# Mutating a minibinder against a PolC-type DNA polymerase III

The site on this PolC-type DNA polymerase III from Propionibacteriaceae poses a mixed chemical problem: exposed nonpolar side chains lie among acidic and basic ones, so a binder has to cover greasy surface while accommodating charges of both signs.

The target sequence, possibly a single domain, is: MTTFTAIDFETANRERASACSIAAVTMDEEGRVIEEKAHLLHPPAGKDSFHPMNISIHGILPVEVADAPGWEDVVDEYLEMIGDGPVVAHNMAFDFSVWNALAATLGTPTLDGPRLCTYRTAQRLLGWQRGTMKLDQVFRHYFPGETFSHHRADADALACARILVAEIADAGVTLDWLVDAMALPARKAAVR

The starting design, a three-helix minibinder of 63 residues, is: MTAAERLEAYLAAQYARGLIRNKEDAERIFVREFRRLARETRDPDELAELYEMYEMYRQRFER

This is the structural model for those sequences.
Amino acid sequence: MTTFTAIDFETANRERASACSIAAVTMDEEGRVIEEKAHLLHPPAGKDSFHPMNISIHGILPVEVADAPGWEDVVDEYLEMIGDGPVVAHNMAFDFSVWNALAATLGTPTLDGPRLCTYRTAQRLLGWQRGTMKLDQVFRHYFPGETFSHHRADADALACARILVAEIADAGVTLDWLVDAMALPARKAAVR
Amino acid sequence: MTAAERLEAYLAAQYARGLIRNKEDAERIFVREFRRLARETRDPDELAELYEMYEMYRQRFER
């Protein structure tokens, strides 16, 4: 359990399945990048309109994804990259919902392994307050004086990965401990 | 139009006027108009759709 994979989705509109970008970074507990992967995505048929609010957030225009692959064309690459390791996102509830909506829409595999959230870790383990835990805020805390191209999926996935390593160090724990204590689904998922 | 559809149209109009230039503008204008529509919407199905839209974007804004 020495690596984790941070992911970042961007969406074209309010539909959870309207993914127009995916990036992933596999990183070890020392902060070494093992692998990086990113794709622009053509969203599924019927979910491929772009709302201006989403464009204002991520800057991806419809023309940029017109000839991009669909999630169904690349998902196996991301599953191979993840392997059996934990998956991480900043506010994982969002990215997990996108993955599941894509799976429901396209018949692609669900994300079934342990999931961590850098937002939830900041909040529940490190005691940060609501309104202070956006990706760029947490990044500036741990890496003052650095910048990143916020709202690009590749830059955001890398920032999320680096933040997880910093959070683990800040809390004085290991990745294995964090997975056991905080990953979803809970390890004590017995009878329900 | 449902309340969620009205919210979408409102946001597109603000964007066209140049009033939504970044994530911070988007979040501020979205939350303000969502709150207004939530107060005046009485139909339970419309309200549920509006709250689902709110949750999707709230999760995104917290990133």

All structures and effects on binding described here are computational predictions, not measurements. Mutations always refer to the binder, and each round is built on and compared with the current lead, initially the starting design.

## Round 1: A12F/M53E/R58W

Binder A12 in helix 1 rests against target P52. In helix 3, binder M53 touches target R14, and binder R58 lies near the like-charged target R130. The modelled interface deteriorates sharply, and no reliable binding pose emerges. Crowding at position 12 or lost nonpolar contact at 53 could be responsible, but the mutations cannot be separated.

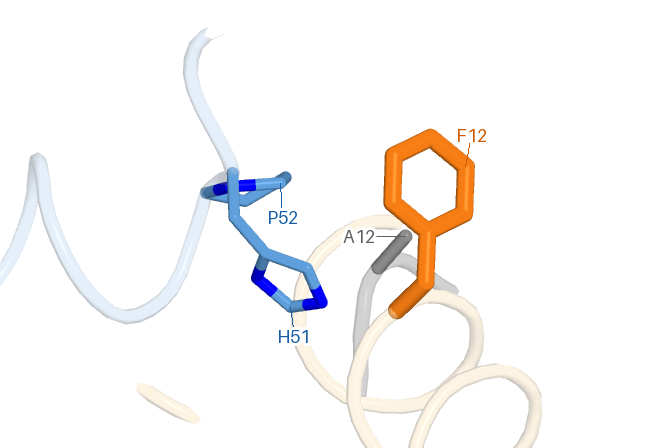
A12F beside target H51 and P52, with the old side chain gray, the new one orange and target residues blue. Throughout, dashed lines are the polar contacts of just the one model drawn; only those that persist from model to model count as bonds in the text.

## Round 2: M53L

Binder M53, which lies against target R14, now changes alone. The calculation disfavors the leucine. It still touches R14, so the contacts do not explain the loss; flexible, unbranched methionine may simply fit the arginine better.

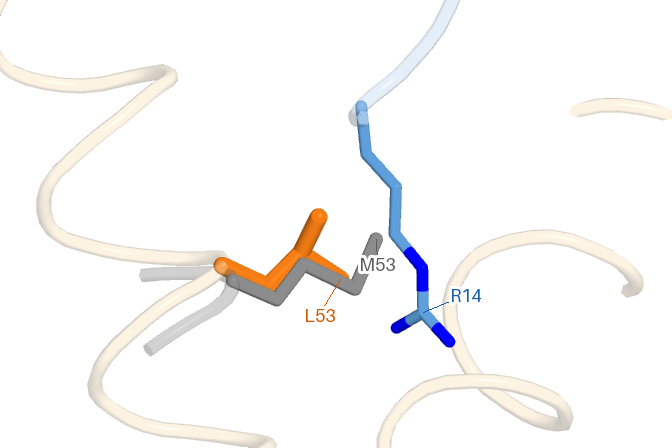
Binder M53L beside target R14.

## Round 3: E49D/M56D/R63E

In helix 3, binder E49 forms a salt bridge with target R14, and binder M56 contacts target T11, R14 and R16. The binder's terminal R63 pairs with target D8 and D95, hydrogen-bonds to the F9 backbone and touches F94. This variant is strongly disfavored by the calculation and cannot be placed with confidence. Putting glutamate beside the target's aspartates is a plausible cause, as is charging the packing position 56.

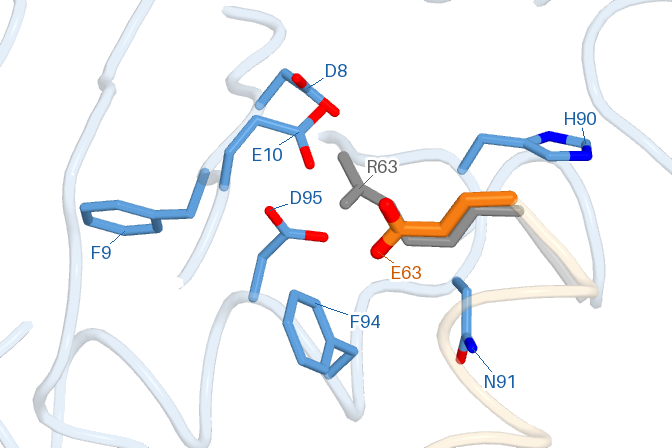
R63E with target D8, F9, E10, H90, N91, F94 and D95.

## Round 4: E62G

Binder E62, at the end of helix 3, leans on target Y119 and hydrogen-bonds to it. The modelled interface fares about the same, and the mutation is not kept. Glycine only grazes the target, while binder M56 and Q59 gain contacts with target F94 and A93, respectively. The glutamate side chain seems dispensable, or these gains offset its loss.

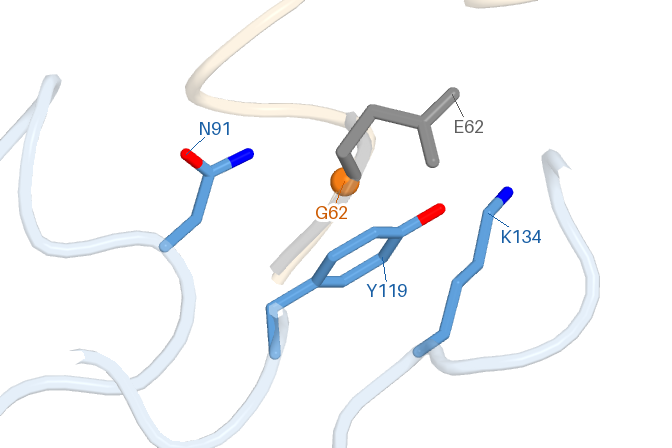
E62G with target N91, Y119 and K134.

## Round 5: I20E

Binder I20, in the loop after helix 1, just brushes target S56. Glutamate here is heavily disfavored by the calculation, leaving no dependable pose. So slight a contact does not explain this; isoleucine may instead support the binder's own fold.

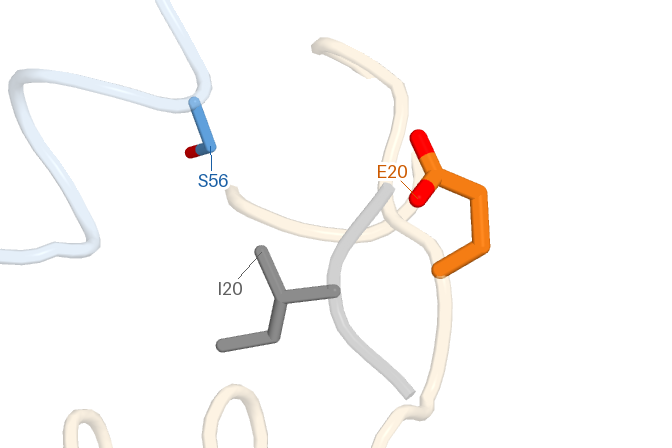
I20E near target S56, with the variant laid onto the earlier design's pose.

## Round 6: A12K/Y57R/F61Y

Binder A12 touches target P52, and binder F61 in helix 3 touches target I57. Binder Y57 nestles among target R14, M53 and N54, hydrogen-bonding to N54 and the R14 backbone. The modelled interface deteriorates severely, and the pose becomes uncertain. An arginine beside target R14 may be repelled, though no mutation is isolated.

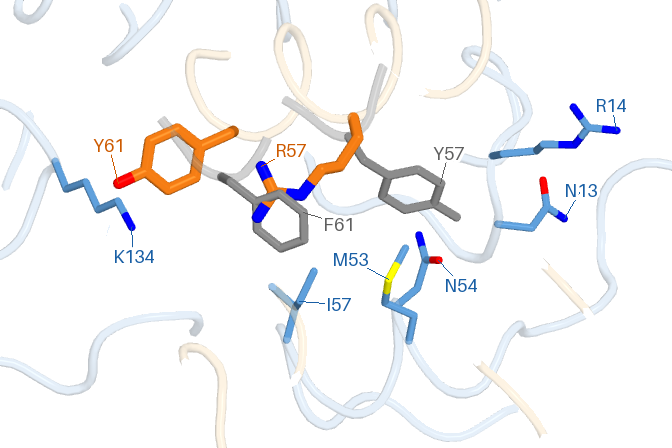
Y57R/F61Y laid onto the earlier design's pose, with target N13, R14, M53, N54, I57 and K134.

## Round 7: M56A

Binder M56 reaches from helix 3 to target T11, R14 and R16. Shortening it makes the modelled interface deteriorate greatly. No trustworthy pose remains, suggesting that the long nonpolar side chain serves as an anchor. Its loss may also have contributed in round 3.

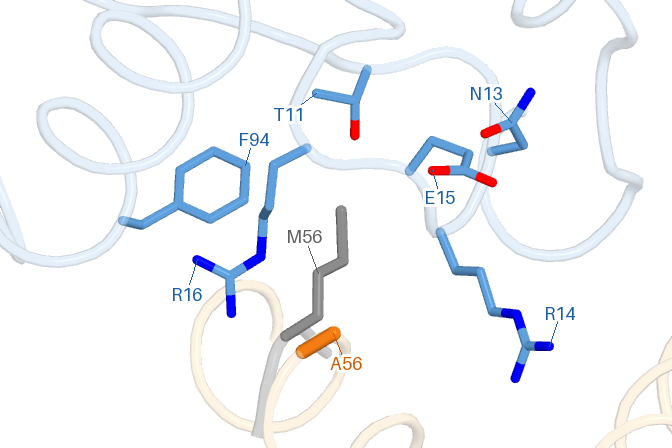
M56A with target T11, N13, R14, E15, R16 and F94.

## Round 8: E27D/E49G/E62D

Binder E27 in helix 2 and E49 form salt bridges with target K134 and R14, respectively, while binder E62 contacts target Y119. The calculation strongly disfavors the combination and finds no convincing pose. Since position 62 tolerates glycine, disruption of the salt bridges or of helix 3 at position 49 seems the likelier cause.

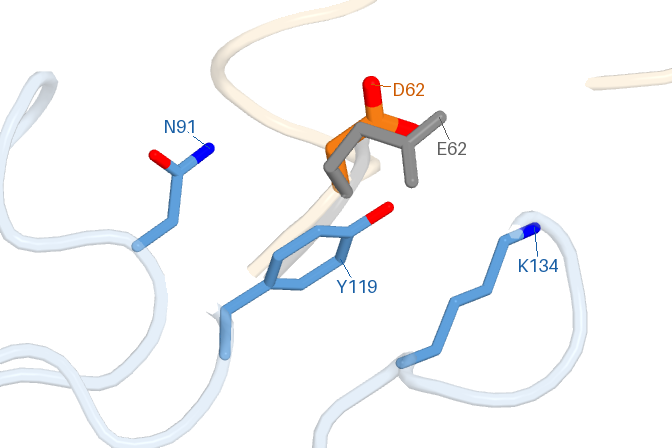
E62D with target N91, Y119 and K134.

## Round 9: R60M

Binder R60 in helix 3 forms a salt bridge with target E10, hydrogen-bonds to target H151 and lies against target I57 and F94. The modelled interface improves greatly, and this variant becomes the current lead.

Methionine keeps the I57 and F94 contacts and gives up the polar ones. Binder M56 gains target F94, and binder R63 gains a salt bridge with target E10 and a backbone hydrogen bond to target H150. Binder Q59 loses its backbone bond to target N91. Position 60 probably suits a nonpolar side chain, which covers the same hydrophobic residues without the cost of stripping water from a charge.

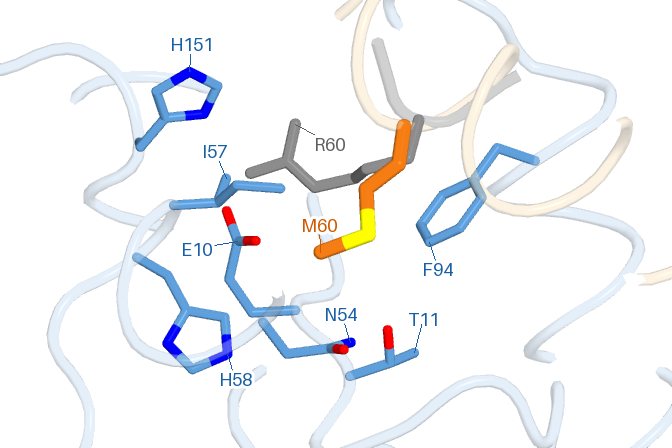
R60M with target E10, T11, N54, I57, H58, F94 and H151.

## Round 10: E8M

Binder E8 in helix 1 touches target R14 and H51, with a salt bridge to the former and a backbone hydrogen bond to the latter. The mutation is favored by the calculation and joins R60M in the current lead. Methionine loses the salt bridge but retains the H51 interactions. Binder Y15 gains contact with target M53 and a hydrogen bond to target S56, and binder E49 settles against target R14. With E49 already pairing with that arginine, the charge at position 8 may be redundant.

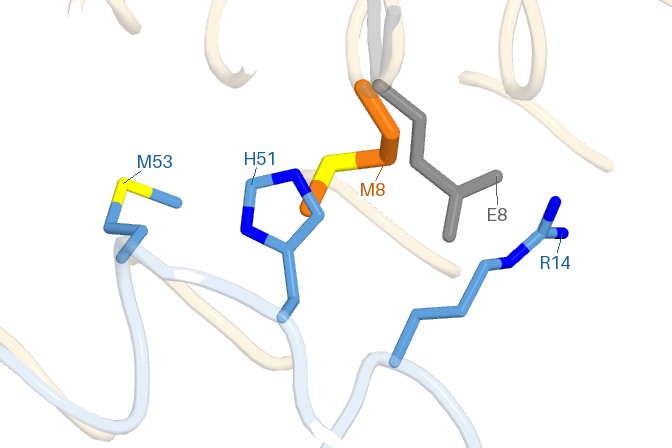
E8M with target R14, H51 and M53.

## Round 11: E49Y/Y57E/E62K

Binder E49 pairs with target R14, binder Y57 packs and hydrogen-bonds around target R14 and N54, and binder E62 touches target Y119. A large deterioration of the modelled interface follows, with no reliable placement. Losing the tyrosine ring or the salt bridge could explain it, although neither position is ever changed alone.

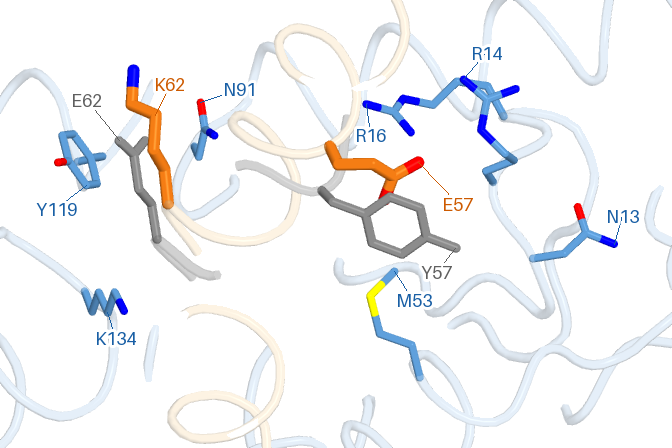
Y57E/E62K with target N13, R14, R16, M53, N91, Y119 and K134.

## Round 12: R63K

Binder R63 bridges target D8 and D95, touches F94, and hydrogen-bonds to the target's F9 backbone and H150. The calculation is essentially indifferent to lysine, so the current lead stands. Lysine keeps these contacts, except that it trades the F9 backbone for that of target H90, and it adds a backbone-to-backbone bond with target L135. Either positive side chain apparently satisfies the aspartates.

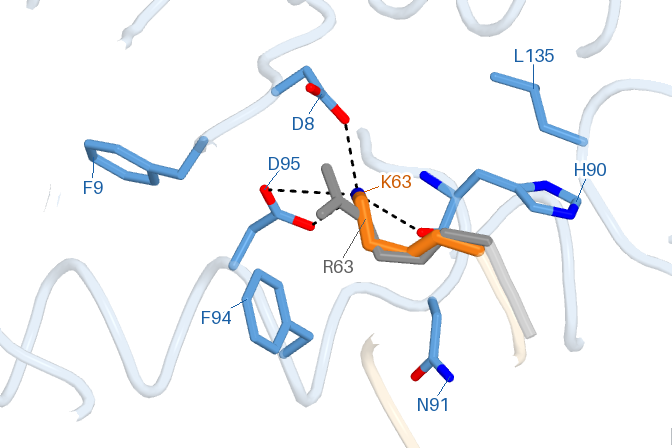
R63K with target D8, F9, H90, N91, F94, D95 and L135.

## Round 13: L11A/Q59M/R63K

Binder L11 in helix 1 touches target M53. Binder Q59 in helix 3 hydrogen-bonds to target R16 and touches F94, and binder R63 pairs with target D8 and D95. The modelled interface improves, and all three mutations enter the current lead.

Binder A11 scarcely reaches the target, binder M59 spreads across target N91, A93 and F94, and binder K63 preserves the salt bridges. Binder Y57 gains target I57, and binder E62 gains a backbone bond with target L135, while binder Y15 loses target M53 and S56. Because R63K alone is neutral, nonpolar packing at 59 is a plausible source of the gain, but L11A or a joint effect cannot be excluded.

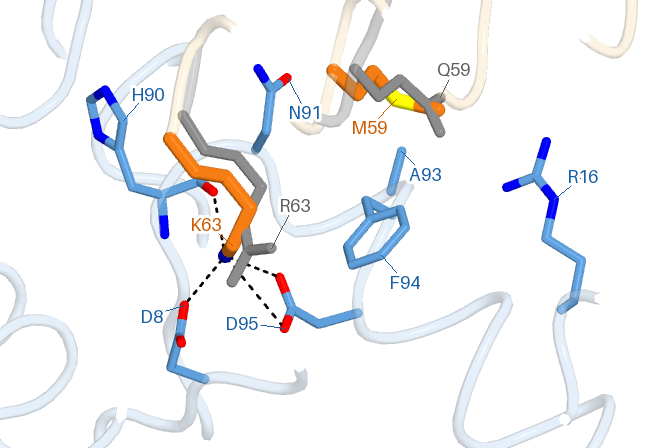
Q59M/R63K with target D8, R16, H90, N91, A93, F94 and D95.

## Round 14: A26S

Binder A26 in helix 2 sits against target M53. Serine is disfavored by the calculation. It hydrogen-bonds to target S56 in place of that contact, and binder Y57 loses target I57. The new bond apparently fails to repay the lost nonpolar packing.

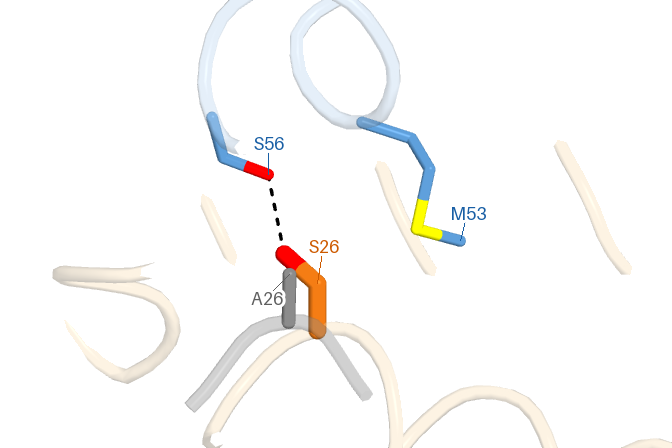
A26S with target M53 and S56.

## Round 15: Y15S/E62Y/K63S

Binder Y15 in helix 1 touches target P52, binder E62 contacts target Y119 and L135, and binder K63 pairs with target D8 and D95. The modelled interface deteriorates, leaving the current lead in place.

Binder S15 keeps P52 and hydrogen-bonds to target S56 and the M53 backbone, and binder I20 also engages those residues. Binder Y62 shifts to target K134, while binder S63 retains only target F94. Binder E49 loses its salt bridge, and binder M56 loses target T11 and R16. The missing charge pairs and reduced helix 3 packing probably outweigh the gains, though no single mutation can be blamed.

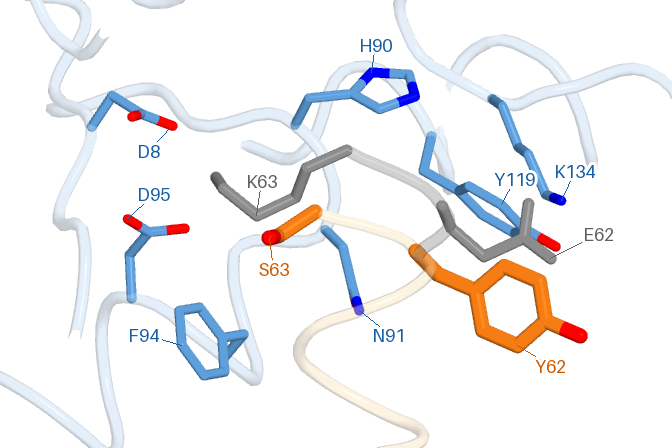
E62Y/K63S with target D8, H90, N91, F94, D95, Y119 and K134.

## The resulting design

The best design overall comes from round 13 and carries E8M/L11A/Q59M/R60M/R63K. Its interface is confidently predicted and strongly favored over that of the start.

Its sequence is: MTAAERLMAYAAAQYARGLIRNKEDAERIFVREFRRLARETRDPDELAELYEMYEMYRMMFEK

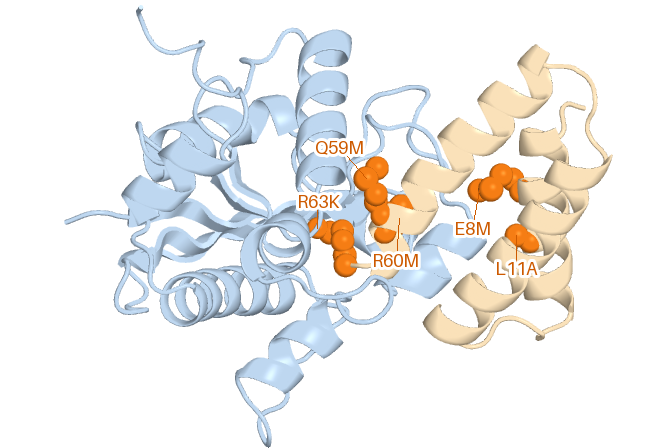
The whole final complex, with the target pale blue, the binder pale orange and side chains that differ from the start as orange spheres.

## What this target wants from a binder

The predictions favor an interface carried mainly by helix 3, with long nonpolar side chains around target F94: methionine at binder positions 56 and 60, and possibly 59. Near target R14, they prefer methionine to leucine at binder position 53 and to glutamate at position 8. Favored designs also keep lysine or arginine at 63 for target D8 and D95. They retain binder Y57, E27 and E49 as well, although the evidence for these comes only from combined mutations.

The predictions argue against shortening binder M56, placing an acid at position 20 or making A26 polar, and, less directly, against removing the positive charge at 63. Overall, they favor nonpolar cover for the target's hydrophobic residues, even at the price of a salt bridge or hydrogen bond.